Client: Here are the target, a nonstructural protein from unclassified Microviridae, and a 64-residue minibinder.

Target: MSKKVIVTVRDTKAEAYFSPLFVRSKGEAIRSFADEVNNKDNSIIGQHPEDFHLVYLGTFDEGTAQFELADAPVALARGLDLVRSTE

Starting design: SKERKEAILEIKREVIPTMLKLERKAIKKAKKQGKSKAEIDAIRQKYDAILDKKLDIFQELLKQ

Co-folded model of the target and the binder:
């Protein structure tokens, strides 16, 4: 049985969240977010990484159609912390 | 304590980028070796799983 991890990005300036995404793991989510942070063309996240945080919301079980949500969003990474220094 | 929690967060801020750098190096090497897209995706999934385990450890330490 497969559980998907539910993540989103918080825009700390707007105090709002992007639409949620379903991914295979928190590690995949961090890798994808780090790539977005460092690949700046036409990405507001890459243009202003200090404004965006990756957060975990819970899981979705594809075998039962059940959500298991965290009580509140859980910070996984800040965009600022994932900016590569050798650009 | 607050000081302990901040120390754990500081370690996490170093460990996560380090693991991402190791993955990028492994992918670059695999591309130079002519690995297929499927083989490269398998390497990514391996590193993603390692990151996932480390995140679980950090979350558990932060509860204490």

How does the binder sit?

Consultant: It lays two helices against the target helix that begins at Lys26. On the first, binder Ile16 and Leu20 cover target Ile30, while binder Glu23 and Arg13 form salt bridges with target Arg31 and Asp81, respectively. On the second, binder Asp48 pairs with target Arg31, binder Asp56 pairs with target Lys26, and binder Asp52 hydrogen-bonds to the backbone of target Lys26 and Gly27.

These complexes are models, and every binding outcome is predicted from them, not measured. All mutations are in the binder, and each mutant is compared with the parent sequence, the best design so far.

Client: What do Ile27Val and Lys37Ala do?

Consultant: They are expected to enhance affinity, and this mutant becomes the parent sequence. Neither position has a lasting contact with the target before or after, and binder Glu23 loses its salt bridge to target Arg31, so the contacts don't explain the gain.

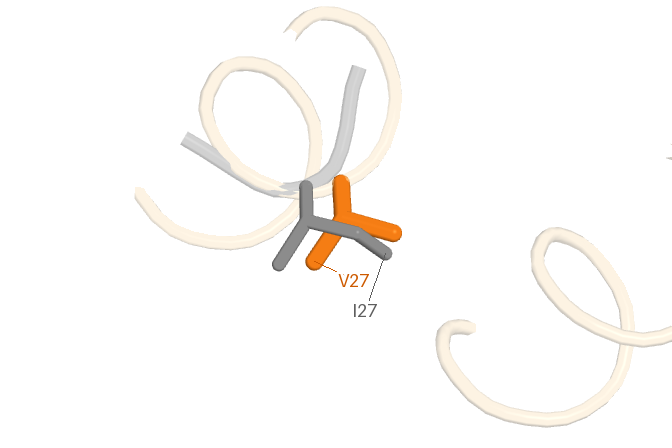
Ile27Val, with the old side chain gray and the new one orange; target residues, blue in close-ups, are too distant to appear here. Each close-up shows one of several predicted models, with close polar atoms joined by dashes; the text counts only contacts that most of the models share.

Client: How about Glu23Asn, Arg44Met and Gln45Ala?

Consultant: That set is expected to reduce affinity. Met44 still rests against target Arg31, but Asn23 hardly reaches it. Target Arg24 loses both its contact with position 45 and a salt bridge with binder Asp41. A looser hold on these two arginines may be the cost.

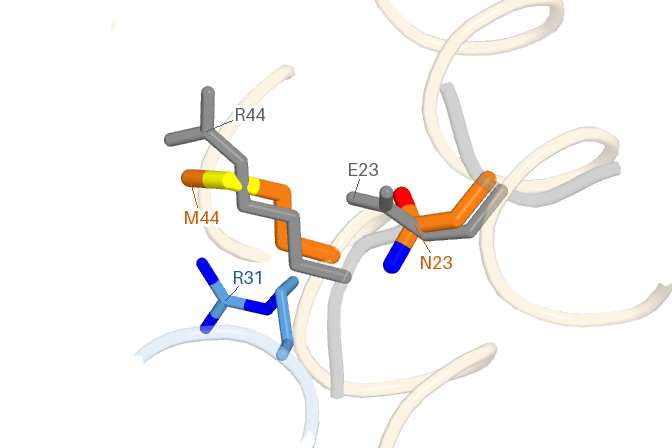
Arg44Met and Glu23Asn beside target Arg31.

Client: And Asp41Pro, Leu51Phe and Asp52Ser?

Consultant: Affinity is expected to fall sharply. Phe51 covers target Gly27 and Ile30 as leucine did, and Ser52 keeps the backbone hydrogen bonds while adding a bond to target Ser25. However, serine lacks aspartate's charge, and Pro41 gives up the salt bridge to target Arg24 and may distort its own helix.

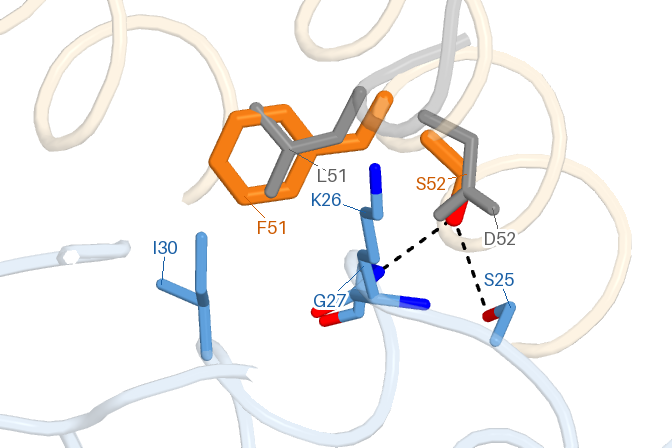
Asp52Ser and Leu51Phe with target Ser25, Lys26, Gly27 and Ile30.

Client: What happens with Lys12Glu, Asp48Asn and Leu55Ala?

Consultant: A large reduction in affinity is expected, and the binder can't be placed reliably. In the parent sequence, Lys12 bonds to the backbone of target Ala75, Asp48 pairs with target Arg31, and Leu55 lies against target Lys26 and Ile30. Disrupting any of these could contribute.

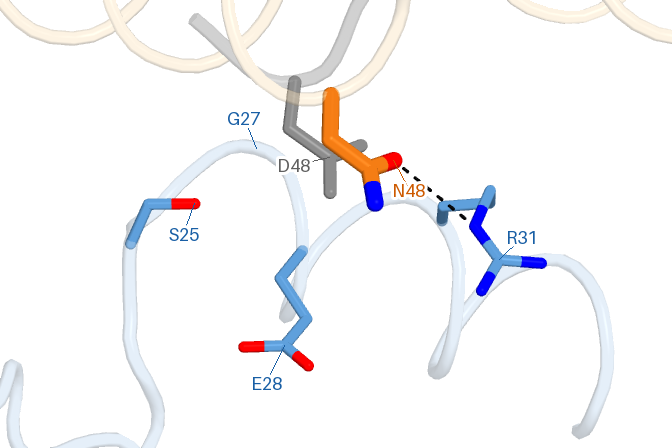
Asp48Asn with target Ser25, Gly27, Glu28 and Arg31.

Client: What about Lys31Arg with Phe58Ile?

Consultant: This pair is expected to enhance affinity, so both join the parent sequence. Neither site touches the target steadily in either form. Binder Lys12 gains contact with target Leu76, while binder Leu55 eases off target Lys26 and Ile30. The effect may be indirect, as the contacts offer no clear cause.

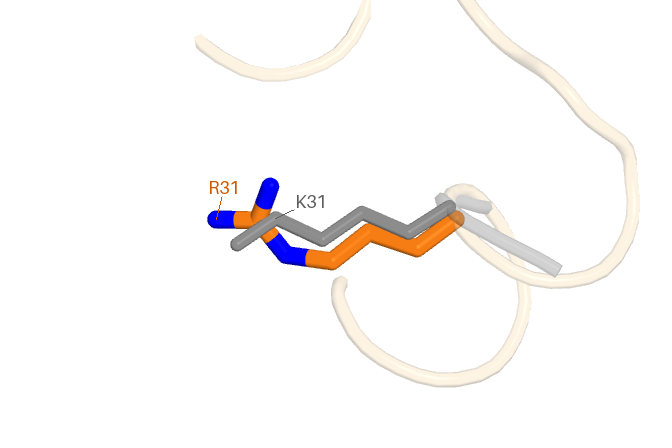
Lys31Arg in the binder, with no target residue near enough to draw.

Client: How do Asp41Gly and Asp48Asn fare?

Consultant: They are expected to reduce affinity greatly. Gly41 loses the salt bridge to target Arg24. Asn48 still fits against target Gly27 and Glu28 but has no charge to pair with target Arg31. Binder Glu23 regains its bridge to that arginine, apparently without making up the difference.

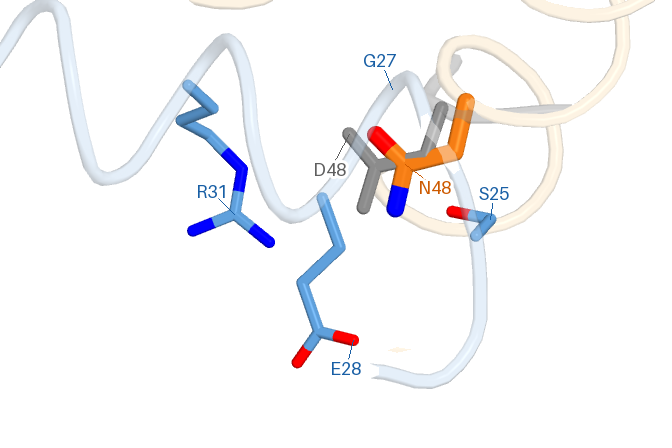
Asp48Asn near target Gly27, Glu28 and Arg31.

Client: Suppose the mutations are Arg13Asp, Glu23Asp and Asp52Gln?

Consultant: Expected affinity drops steeply, even though Asp13 and Asp23 form salt bridges with target Arg78 and Arg31. Gln52 keeps the backbone bond to target Lys26 but loses the one to Gly27. Asp13 also faces a like charge in target Asp81, and binder Lys12 loses its contacts. New salt bridges need not improve a design.

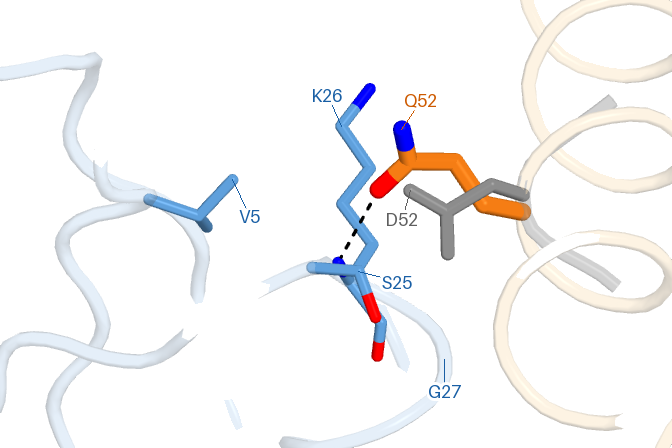
Asp52Gln with target Val5, Ser25, Lys26 and Gly27.

Client: And Leu20Asp, Gln45Tyr and Asp52Thr?

Consultant: Reduced affinity is expected. Asp20 trades leucine's packing against target Ile30 and Arg31 for a salt bridge with target Arg84. Tyr45 stays against target Arg24, which loses its bridge to binder Asp41. Thr52 bonds to target Ser25 and Gly27 but no longer to Lys26. Lost nonpolar cover and lost backbone bonding are both plausible causes.

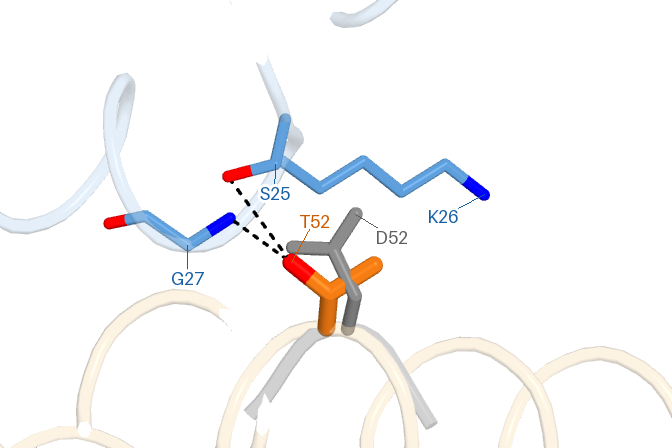
Asp52Thr beside target Ser25, Lys26 and Gly27.

Client: What comes of Pro17Ser with Asp52Arg?

Consultant: The mutant is expected to have far lower affinity, and it has no dependable bound arrangement. Pro17 only grazes target Asp81, whereas Asp52 sits snugly against the target backbone. A long, positive arginine there is the likelier problem, though the pair doesn't separate them.

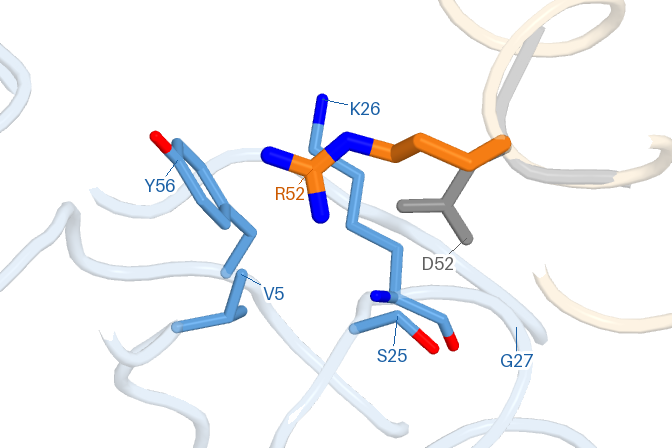
Asp52Arg laid onto the parent sequence's pose, near target Val5, Ser25, Lys26, Gly27 and Tyr56.

Client: How about Arg24Ser and Arg44Tyr?

Consultant: Together they are expected to reduce affinity. Both remove a positive charge from beside a target arginine, and Tyr44 keeps the contact with target Arg31. But Ser24 no longer reaches target Arg84, and binder Leu51 comes off target Gly27. Lost packing may outweigh any relief from repulsion.

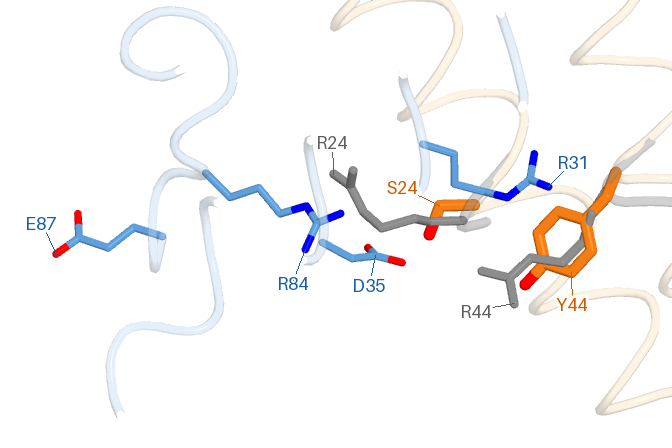
Arg44Tyr and Arg24Ser with target Arg31, Asp35, Arg84 and Glu87.

Client: What do Lys12Val and Asp52Leu give?

Consultant: They are expected to reduce affinity severely, and no trustworthy pose emerges. Both original side chains hydrogen-bond to the target backbone, Lys12 at Ala75 and Asp52 at Lys26 and Gly27. Hydrocarbon side chains cannot do that, which probably explains the loss.

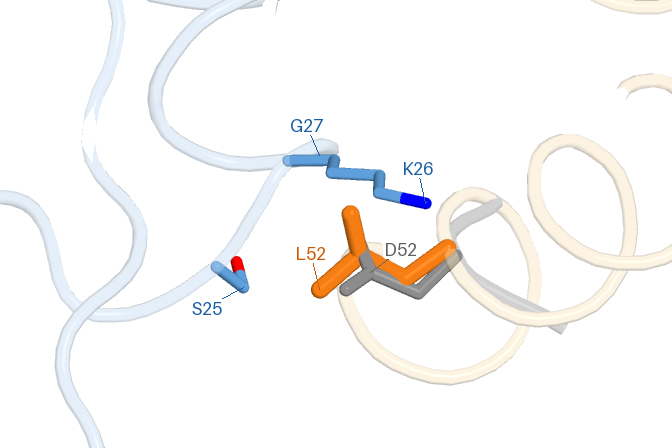
Asp52Leu overlaid on the parent sequence's pose, beside target Ser25, Lys26 and Gly27.

Client: And Arg24Lys, Arg44Ala and Gln45Asp?

Consultant: Much lower affinity is expected. Lys24 keeps a positive charge near target Arg84, and Asp45 turns a packing contact with target Arg24 into a salt bridge. Meanwhile, little Ala44 scarcely meets target Arg31, and binder Glu23 stops resting on it. Uncovering that arginine may be what hurts.

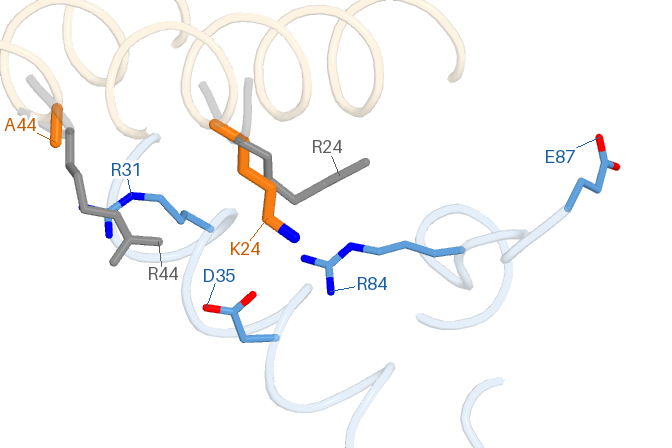
Arg24Lys and Arg44Ala with target Arg31, Asp35, Arg84 and Glu87.

Client: What happens with Arg13Lys, Pro17Lys and Arg44Gln?

Consultant: Enhanced affinity is expected, and all three enter the parent sequence. Lys13 makes a salt bridge with target Asp81 and sheds the close approach to target Arg78. Gln44 still lies against target Arg31, with a hydrogen bond in place of a like charge. Lys17, like the proline, only brushes target Asp81. Better charge matching is a reasonable reading, but no single mutation can take the credit.

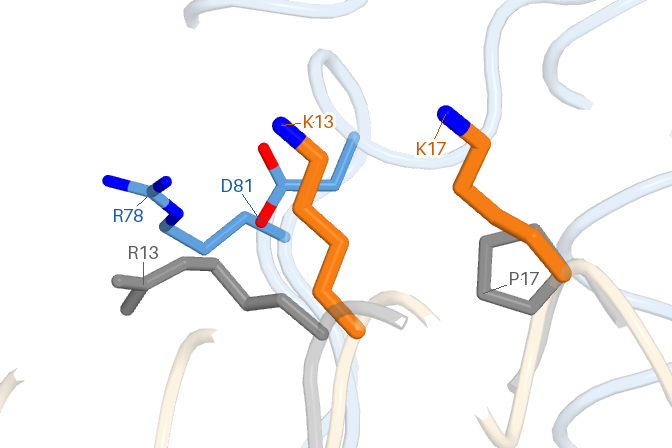
Arg13Lys and Pro17Lys with target Arg78 and Asp81.

Client: What about Lys13His, Gln44Tyr and Leu51Tyr?

Consultant: These are expected to reduce affinity substantially. His13 bonds to target Arg78 but gives up the salt bridge with target Asp81, and Tyr44 loses the hydrogen bond to target Arg31. Tyr51 meets the same residues as leucine, while binder Leu20 shifts from target Arg31 toward Ala34 and Leu82. The bulky rings may alter how the binder sits.

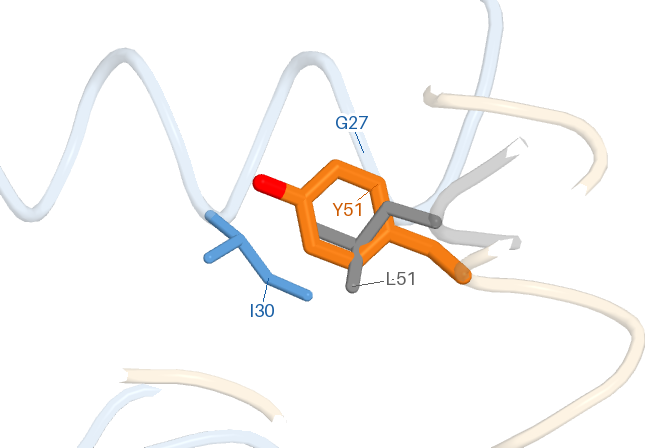
Leu51Tyr against target Gly27 and Ile30.

Client: How do Asp48Thr and Leu55Ser fare?

Consultant: The expected loss of affinity is large. Thr48 touches target Arg31 but cannot form the salt bridge, and position 55 remains in only light contact. Binder Ile16 and Leu20 also leave target Ile30, and binder Gln44 loses its hydrogen bond, so both polar and nonpolar contacts seem to suffer.

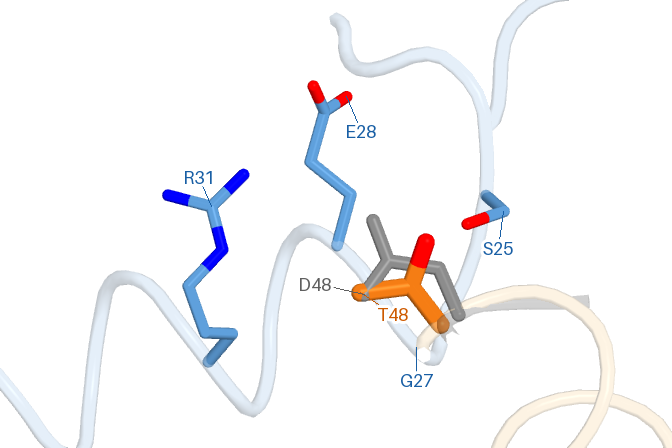
Asp48Thr with target Ser25, Gly27, Glu28 and Arg31.

Client: And Glu23Asp with Leu51Ile?

Consultant: Affinity is expected to stay about level, so the parent sequence stands. The shorter Asp23 nearly loses touch with target Arg31, and Ile51 keeps target Gly27 but not Ile30. Binder Lys12 gains a backbone bond to target Leu76. These changes may be minor or may cancel.

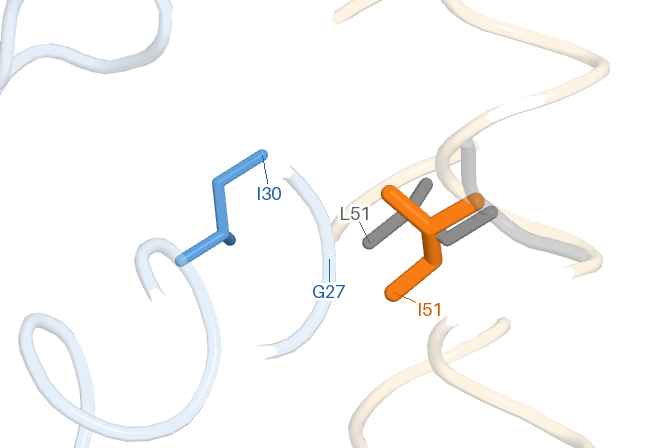
Leu51Ile with target Gly27 and Ile30.

Client: What comes of Leu20Pro, Asp48Leu and Asp52Gln?

Consultant: They are expected to reduce affinity drastically, leaving the binder's position uncertain. Proline could bend the helix where Leu20 covers target Ile30, Leu48 has no charge for target Arg31, and Gln52 is longer than the aspartate that fits the target backbone. Their shares can't be separated.

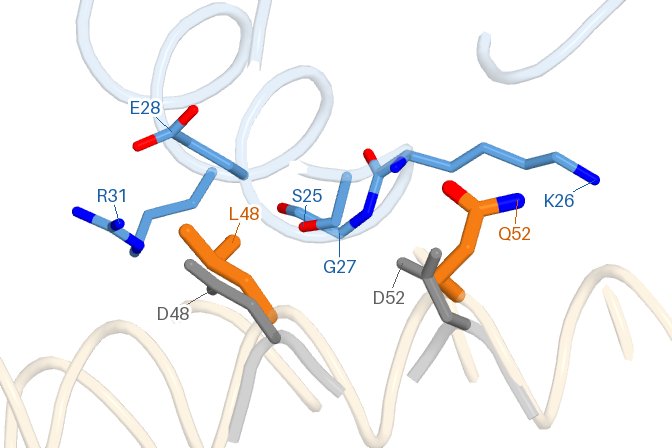
Asp48Leu and Asp52Gln placed on the parent sequence's pose, with target Ser25 through Glu28 and Arg31.

Client: How about Asp52Asn and Asp56Leu?

Consultant: This mutant is expected to have reduced affinity. Asn52 resembles aspartate in shape, yet of the two backbone bonds it keeps only that to target Lys26. Leu56 drops the salt bridge to the same lysine, and binder Lys13 loses its bridge to target Asp81. Negative charge appears useful around target Lys26.

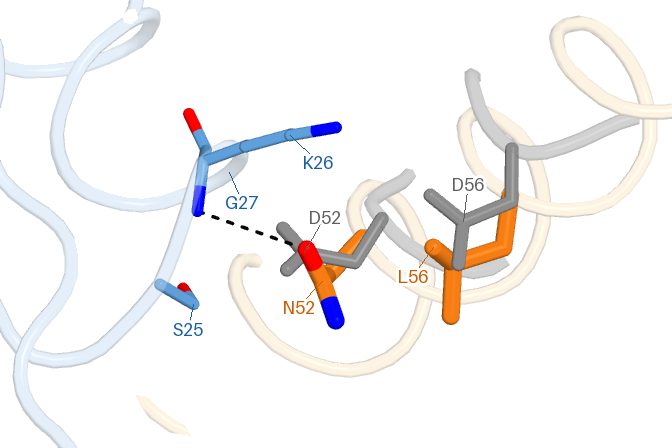
Asp52Asn and Asp56Leu near target Ser25, Lys26 and Gly27.

Client: What do Arg24Gln, Asp41Glu and Asp48Trp do?

Consultant: They are expected to reduce affinity. Glu41 preserves the salt bridge with target Arg24, while binder Gln24 leaves target Arg84. Trp48 lies against target Arg31 without pairing with its charge, and binder Gln44 loses hold of it. New bonds to that arginine from binder Glu23 and the Leu20 backbone may partly compensate.

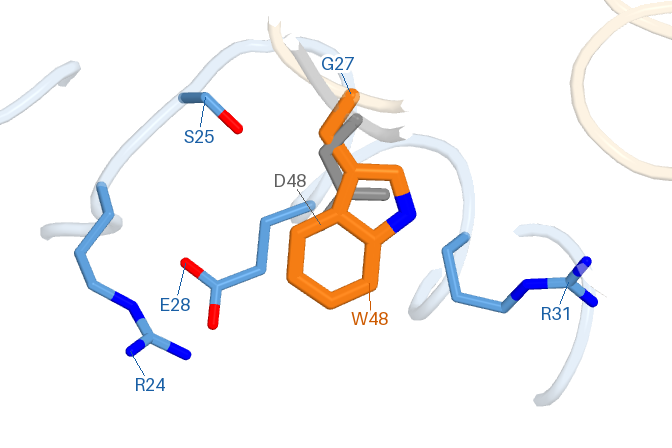
Asp48Trp with target Arg24, Ser25, Gly27, Glu28 and Arg31.

Client: Which design comes out best overall?

Consultant: The one carrying Arg13Lys, Pro17Lys, Ile27Val, Lys31Arg, Lys37Ala, Arg44Gln and Phe58Ile. Its interface is modeled with confidence, and its expected affinity is far above the starting design's.

Final design: SKERKEAILEIKKEVIKTMLKLERKAVKKARKQGKSAAEIDAIQQKYDAILDKKLDIIQELLKQ

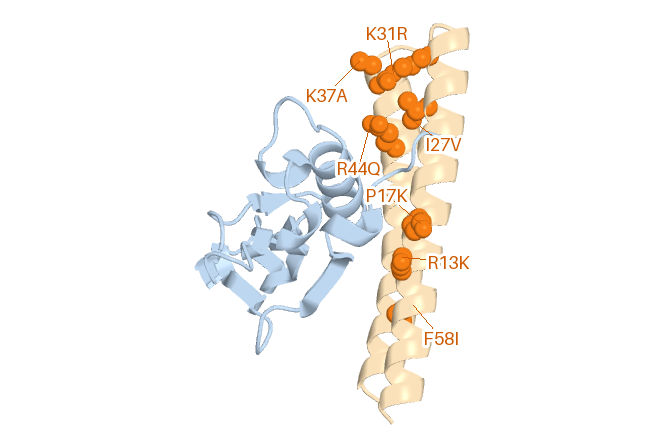
The final complex, with the target pale blue, the binder pale orange and side chains that differ from the start as orange spheres.

Client: So what does this target want from a binder?

Consultant: The predictions favor aspartate at binder positions 48 and 52. Asp52 bonds to the start of a target helix, where exposed backbone amides suit a short, negative side chain, and Asp48 pairs with target Arg31. Every mutant replacing either has lower predicted affinity, although each also carries other mutations.

Around them, the predictions favor acids at binder positions 41 and 56 for target Arg24 and Lys26, and aliphatic side chains at binder positions 16, 20 and 51 over target Ile30. The preferred design also has Lys12 reaching the target backbone, Lys13 pairing with target Asp81, and a neutral, hydrogen-bonding Gln44 beside target Arg31. Positions away from the interface can help too, for reasons the contacts don't show.

The predictions argue against uncovering target Arg31 or Ile30, and against exchanging established contacts for new salt bridges. Mutants that introduce prolines or aromatic rings on the binding face also score lower in expected affinity, so the predictions favor keeping both off that face.